# Fitting an antibody to a helix-turn-helix protein

How can an antibody grip a surface rich in lysine and arginine? Their charged tips invite acidic partners, while their long stems offer surfaces for packing. This site on a helix-turn-helix domain-containing protein mixes such residues with small polar ones, so a binder has to match both charge and shape. All structures and binding effects here are computed, not measured, and may be mistaken.

Target sequence: MAKRVNNEPLRAMAERMFVEEGMTAKAIAATIDVTEQTIGRWRKGIQGDISWDEKRKQYLTAPNNIKKVLMTELGDLAEGKDSRIDVKAIAAVTKAIELLSDKVSAQIAMAVFKEFDSWMAVQDPEAAVSFLEWHKMFLLYKAQQEQ

Starting antibody Fv: VH: EVQLVESGGGLVQPGGSLRLSCAASGFNFAKYSMNWVRQAPGKGLEWVGEIGDEWDYGTTHYAESVKGRFTISRDDSKNSLYLQMNSLKTEDTAVYYCARDSSDYDPYELRDGGFDPWGQGTTVTVSS VL: DIVMTQTPLSLSVTPGQPASISCKSSQSLVDIEGYNLLNWVLQKPGQSPQRLIYEASNRASGVPDRFSGSGSGTDFTLKISRVEAEDVGVYYCMQNYSDPTFGQGTKLEIK

Predicted complex (target, then binder):
Amino acid sequence: MAKRVNNEPLRAMAERMFVEEGMTAKAIAATIDVTEQTIGRWRKGIQGDISWDEKRKQYLTAPNNIKKVLMTELGDLAEGKDSRIDVKAIAAVTKAIELLSDKVSAQIAMAVFKEFDSWMAVQDPEAAVSFLEWHKMFLLYKAQQEQ
Amino acid sequence: EVQLVESGGGLVQPGGSLRLSCAASGFNFAKYSMNWVRQAPGKGLEWVGEIGDEWDYGTTHYAESVKGRFTISRDDSKNSLYLQMNSLKTEDTAVYYCARDSSDYDPYELRDGGFDPWGQGTTVTVSS
Amino acid sequence: DIVMTQTPLSLSVTPGQPASISCKSSQSLVDIEGYNLLNWVLQKPGQSPQRLIYEASNRASGVPDRFSGSGSGTDFTLKISRVEAEDVGVYYCMQNYSDPTFGQGTKLEIK
Repeated sequence: MAKRVNNEPLRAMAERMFVEEGMTAKAIAATIDVTEQTIGRWRKGIQGDISWDEKRKQYLTAPNNIKKVLMTELGDLAEGKDSRIDVKAIAAVTKAIELLSDKVSAQIAMAVFKEFDSWMAVQDPEAAVSFLEWHKMFLLYKAQQEQ
Repeated sequence: EVQLVESGGGLVQPGGSLRLSCAASGFNFAKYSMNWVRQAPGKGLEWVGEIGDEWDYGTTHYAESVKGRFTISRDDSKNSLYLQMNSLKTEDTAVYYCARDSSDYDPYELRDGGFDPWGQGTTVTVSS
Repeated sequence: DIVMTQTPLSLSVTPGQPASISCKSSQSLVDIEGYNLLNWVLQKPGQSPQRLIYEASNRASGVPDRFSGSGSGTDFTLKISRVEAEDVGVYYCMQNYSDPTFGQGTKLEIK
């Protein structure tokens, strides 16, 4: 029988610190009072799970999470907090932004078109009408792409 | 072949400076913490410091005997580790080794432990 | 800093005979998952150090099975079941529970 050590809650917390909060392995080890070797062991991925490095990469490249990470870091800097993430961490987040899909969702495109169409109707009503079919066609195209 | 090769050692006067390099090959250098270890003539091994991997953002940590005088850095694009030594003292005379922390993440191999590989070493002599 | 104490500091052995080296740490090297963070390193004459044993008892790749490590907590032992001429050199224990520290070394010679 495998060694019974109830470290799963602590490992899950450390994983979240690494993956979602972007903390360094050294900072996590110090915070939860374990060795860096323990963090290194967990970081490789236990029992066939993918590594924490790969999970952080996936987390950072999800579109909704990039802005959260930036706003948290800006907030911490504004409060004078020293870093779980330093200047090199900002470079890593910038690289993650570069990896973001340039895809605009159909929902976002619809919001932009609604605002544009309202503005255009004041500027040139006939042009605004002429663009409606193109905007509908593009939204349909985007919606099919998202399936 | 996993390999580490140090260079940059030499003779220097007390108070002087010297920069050591360690060239890495045969493994994904950016994924590993790296260490400097030294050995004074006729003496044992002494850890000098470490530098973290890319996801640890290259955070450094030093032995008290060198803190404030030595700086470890790395350039992952060149697979290179560096040791900048300032305000050198005669007791800094040693062979300096770089070593990979084999207990760190490697997506292609099972984690093991300890320091592996070690470089061949480069000799620093601090004398007037 | 964790102090590592090796005994003996020097050892002269007839080829084919066993050898045993002790390493004691000033505090426990057992981590939260039960691993002993103790390593054995060999430095052969004129060579750089090389890894022998990690986590107290795991032989590194390429290390002959005549080498074995044992122990837990603060007391550790390296054993060579049948010493060969190629085994001469200085053996160091090293802990990496915290900032690495080394024992003083044990010089193994052939008698």

Numbering runs sequentially along each chain, and antibody residues are marked heavy or light. Each variant is built on the running best, initially the starting design, and compared with it.

## The heavy CDR3 loop

What does a large aromatic ring do in heavy L110->W? Predicted binding is about the same. Neither leucine nor tryptophan keeps steady contact with the target, which may explain the indifference. Heavy Y105 gains packing against target R43, but the mutation is not kept.

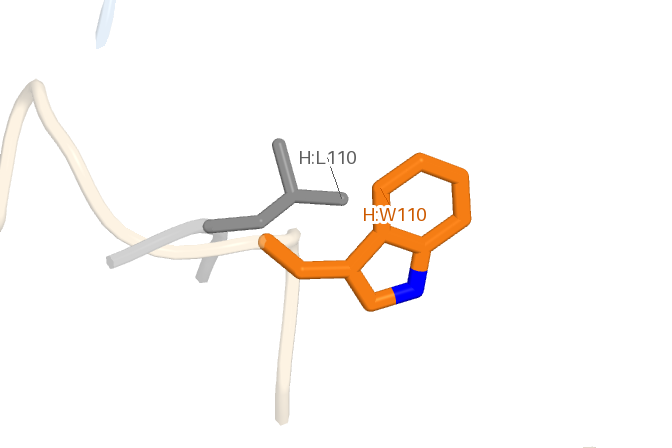
Heavy L110->W, with the old side chain gray and the new one orange; target residues, blue in these close-ups, are too distant to appear here. The close-ups each come from a single predicted structure, whose polar contacts are dashed; a bond that most other predictions lack is treated as absent in the text.

Does removing a charge with heavy D106->N matter? The predicted effect is neutral. Both side chains only graze target K44. Elsewhere, heavy E50 loses its salt bridge to target K26 at no evident cost. The aspartate stays.

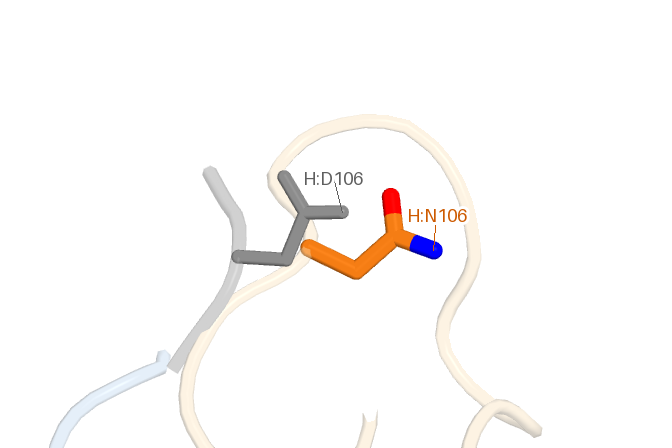
Heavy D106->N, with no target residue near enough to draw.

## Light CDR1 and the heavy loops

What about shortening an acid in CDR1, with light D31->S? Predicted binding is far weaker, and the variant is dropped. The aspartate forms a hydrogen bond to target T38 and a salt bridge to target R41. The serine variant cannot be placed reliably on the target, so its contacts are unknown, but serine plausibly lacks the charge and reach to serve both partners.

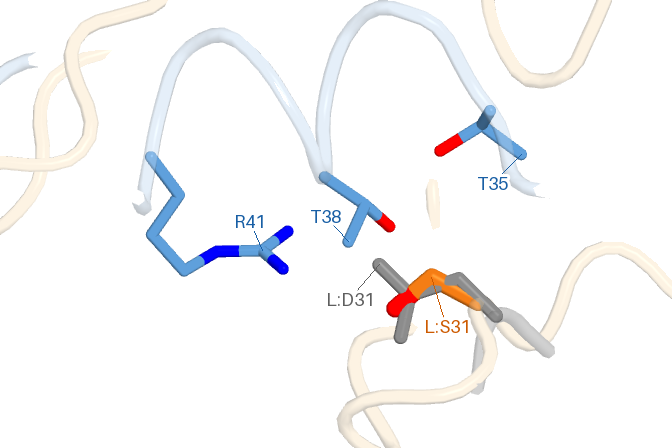
Light D31->S beside target T35, T38 and R41.

How do two polar replacements in that loop, light Y35->Q and light L37->T, fare? The pair is far inferior by the score and is discarded. In the running best, the tyrosine lies against target R41 and the leucine against target T35 and Q37. No dependable binding geometry emerges for the variant. Lost packing is a likely cause, though neither mutation can be blamed alone.

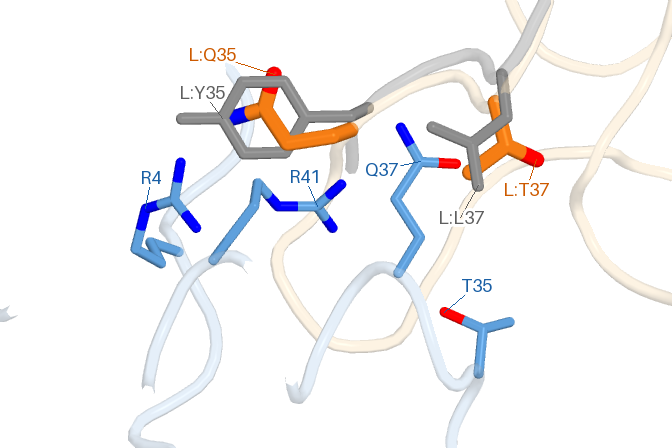
Light Y35->Q and L37->T with target R4, T35, Q37 and R41.

What follows from combining heavy E50->S in CDR2, heavy L110->Q and light E33->Y? The predicted effect is strongly negative, so none is carried forward. Heavy E50 normally pairs with target K26, despite lying near the like charge of target E36, and heavy L110 has no lasting contact. Light E33 forms a salt bridge with target R41 and both packs against and hydrogen-bonds to target W42. The variant's placement is uncertain; removing two acids from a basic site may be the trouble.

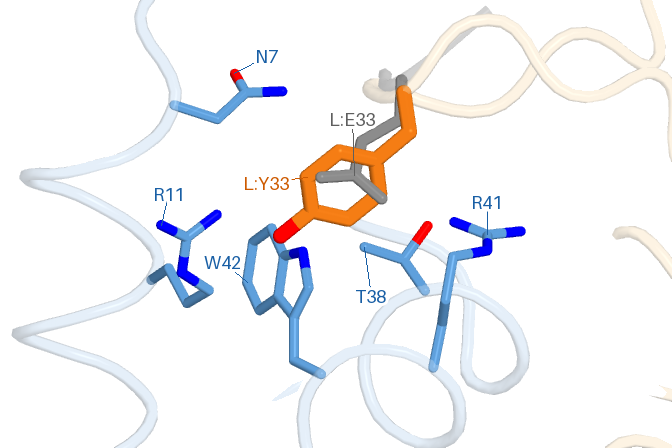
Light E33->Y among target N7, R11, T38, R41 and W42.

## The two CDR3 loops

Does ring size matter in heavy Y105->W? The two designs are about level by the score, and tyrosine stays. It packs against target K44, S51 and D53 and hydrogen-bonds to that serine. Tryptophan retains only the packing with target K44 and S51, suggesting that the hydrogen bond is dispensable.

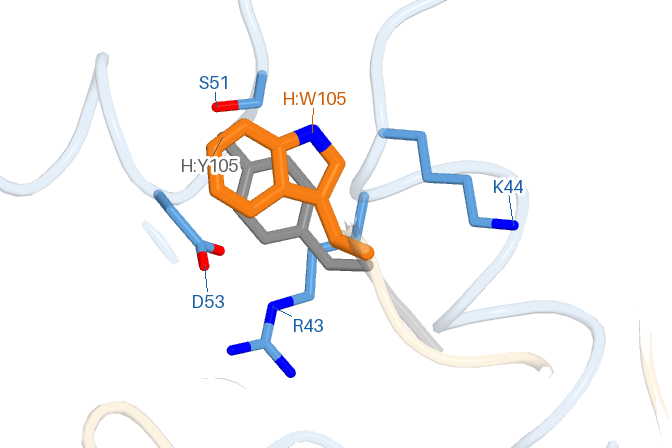
Heavy Y105->W near target R43, K44, S51 and D53.

What happens when heavy S103->D joins light N96->L? Predicted binding is stronger, and this variant becomes the running best. Where the serine only brushes target Q37, the aspartate forms a salt bridge with target K44. The leucine rests against target Q37, as the asparagine does, and heavy Y57 gains packing and a backbone hydrogen bond at target G22. The new charge pair is an appealing explanation, but either mutation could contribute.

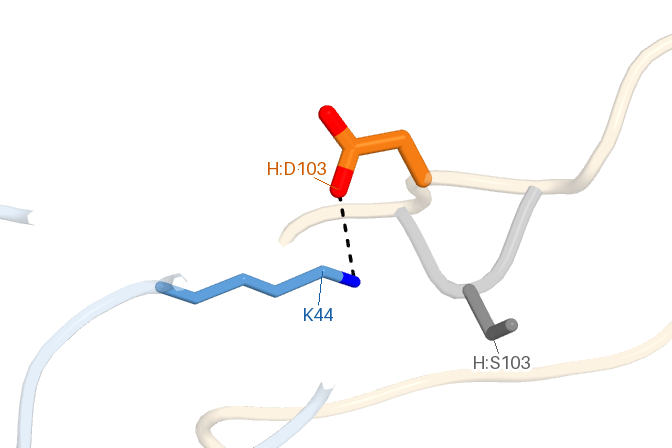
Heavy S103->D with target K44.

## Around heavy CDR2

What comes of redistributing bulk through heavy D53->W, heavy W55->I and, in CDR3, heavy S102->W? The predicted effect is strongly negative, and the running best stands. Heavy D53 ordinarily pairs with target R43. Heavy W55 lies across target D53, R56 and K57, with a backbone hydrogen bond to that arginine, while heavy S102 has no stable partner. The variant yields no trustworthy complex, so lost charge, lost packing and crowding all remain possible causes.

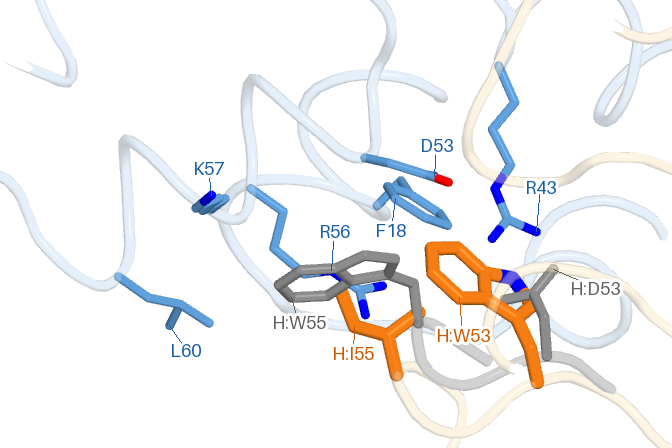
Heavy D53->W and W55->I with target F18, R43, D53, R56, K57 and L60.

And the neighboring pair, heavy D56->N with heavy Y57->G? Predicted binding is much weaker, and both are set aside. The aspartate touches target T24 and hydrogen-bonds to the backbone of target A25. The tyrosine covers target G22 and T24 and hydrogen-bonds to target G22 and R56. The new contacts cannot be read reliably, but glycine removes the whole ring and may loosen the loop.

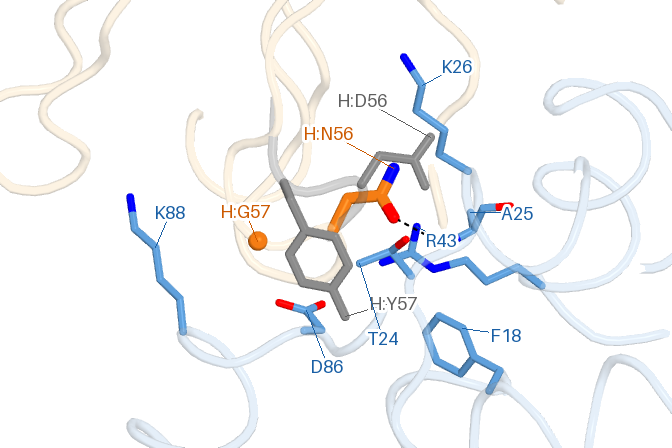
Heavy D56->N and Y57->G, with target residues including T24, A25 and K26.

How does heavy D56->I do on its own? It is far inferior by the score and is not kept. The variant has no convincing bound arrangement. Isoleucine's branched, nonpolar side chain cannot reproduce the hydrogen bond to target A25, which suggests that this spot needs a polar group.

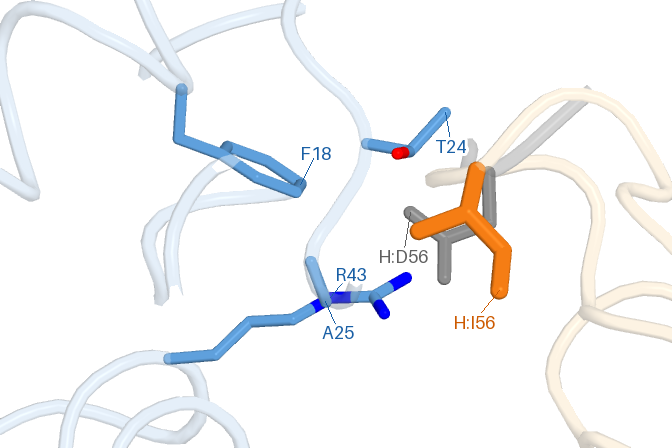
Heavy D56->I beside target F18, T24, A25 and R43.

## Along target Q37 to K44

What does a small hydroxyl side chain bring to CDR3 in light L96->S? Predicted binding is weaker, so leucine stays. Serine replaces packing against target Q37 with two kinds of hydrogen bond, backbone and side-chain, while heavy Y57 loses its hold on target G22. Nonpolar packing seems more useful here, perhaps because new hydrogen bonds must repay the cost of shedding water.

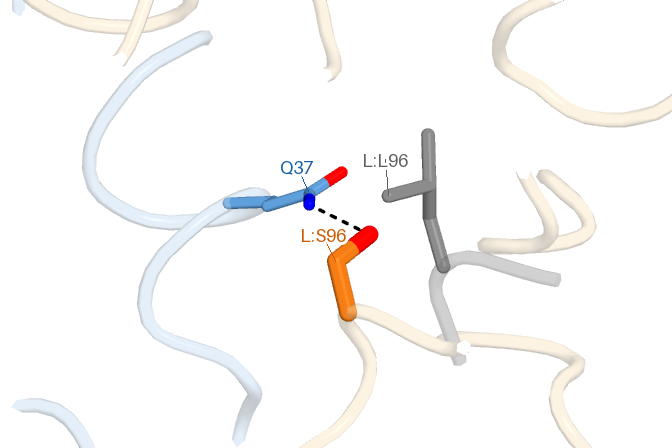
Light L96->S next to target Q37.

What does heavy L110->Q do by itself? The predicted effect is positive, giving a new running best. Leucine has no steady contact, and glutamine only skims target K44. Nearby, however, heavy Y105 gains packing against target G40 and R43, and heavy D106 gains a backbone hydrogen bond to target K44. The benefit may therefore come from how the loop settles. This same mutation belongs to the discarded trio with heavy E50->S and light E33->Y, a reminder that a group's result need not describe each member.

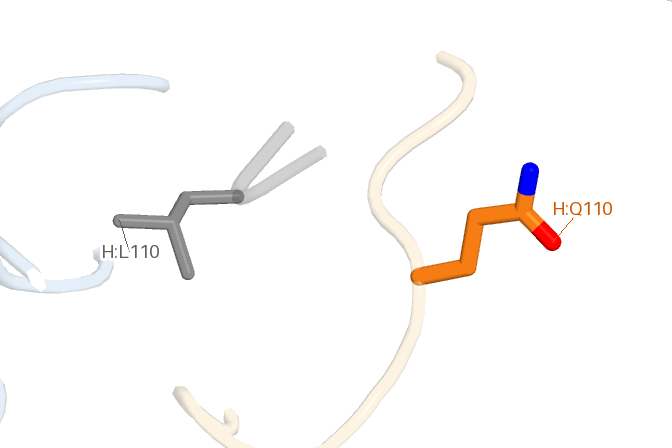
Heavy L110->Q, with no target residue within drawing range.

How do heavy D56->Q in CDR2, heavy Q110->P and heavy R111->Y work together? The variant is superior by the score, and all three enter the running best. Glutamine preserves the aspartate's contacts with target T24 and A25, so a negative charge appears unnecessary there. Proline, like its predecessor, hardly meets target K44.

Tyrosine keeps the arginine's hydrogen bond to target Q37 and its packing against target R41 and K44, and adds packing against target Q37 and G40. Heavy D103 now also packs against target K44. Light E55 takes over the salt bridge to target R41 from light E33, which gains a hydrogen bond to target N7. Replacing a positive charge with a ring beside two basic residues makes chemical sense, although the tyrosine's contribution is not isolated.

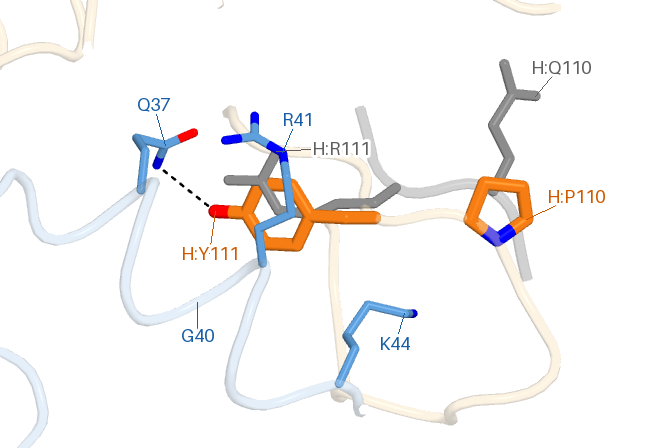
Heavy Q110->P and R111->Y with target Q37, G40, R41 and K44.

What if a flexible amide replaces a ring, as in heavy Y105->Q? Predicted binding is weaker, and tyrosine is retained. Its ring rests against target G40, R43 and K44, whereas glutamine makes only glancing contact with target R43, K44, S51 and D53. Together with the neutral tryptophan result, this points to a preference for a broad aromatic surface.

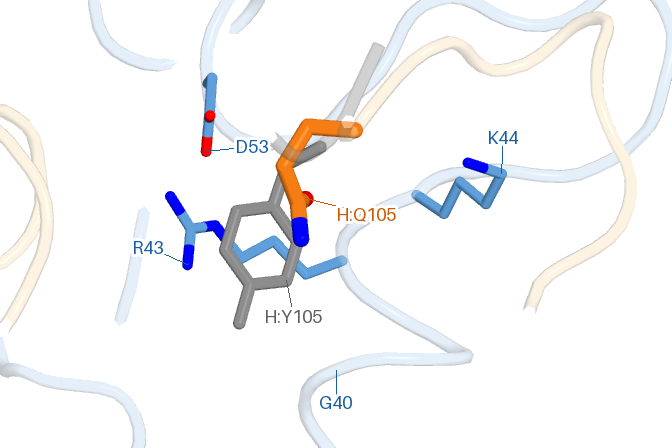
Heavy Y105->Q near target G40, R43, K44 and D53.

## The whole interface

The overall best design carries heavy D56->Q, S103->D, L110->P and R111->Y, plus light N96->L. Its predicted binding is far stronger than the starting design's, and its interface is modelled with confidence.

Final sequence: VH: EVQLVESGGGLVQPGGSLRLSCAASGFNFAKYSMNWVRQAPGKGLEWVGEIGDEWQYGTTHYAESVKGRFTISRDDSKNSLYLQMNSLKTEDTAVYYCARDSDDYDPYEPYDGGFDPWGQGTTVTVSS VL: DIVMTQTPLSLSVTPGQPASISCKSSQSLVDIEGYNLLNWVLQKPGQSPQRLIYEASNRASGVPDRFSGSGSGTDFTLKISRVEAEDVGVYYCMQLYSDPTFGQGTKLEIK

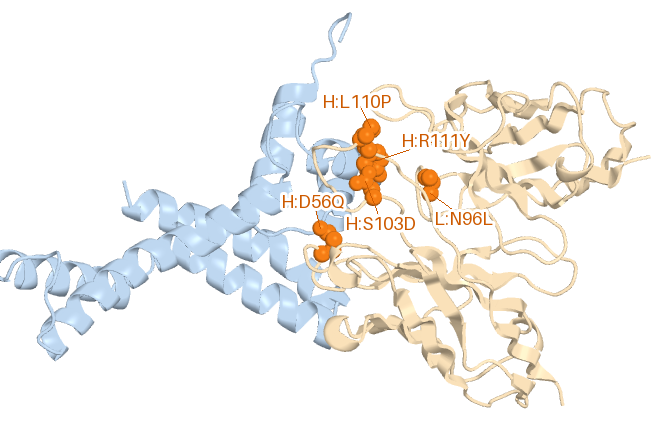
The final complex, with the target pale blue, the antibody pale orange and side chains that differ from the start as orange spheres.

The predictions favor acids facing the target's basic residues: light D31 and E55 at target R41, heavy D53 at target R43, and heavy D103 at target K44. Of these, only light D31 is tested alone.

Around those charges, they favor an aromatic ring at heavy 105, a nonpolar side chain at light 96, and a polar group at heavy 56 that can hydrogen-bond to the backbone of target A25. Grouped mutations give less direct support for rings at heavy 55, 57 and 111 and light 35, and for leucine at light 37. Heavy 110 seems to act indirectly, with glutamine or proline in the better-scoring designs.

The predictions argue against stripping the acid from light 31, putting a branched hydrophobe at heavy 56, or trading well-packed side chains for smaller polar ones, even when the trade adds hydrogen bonds.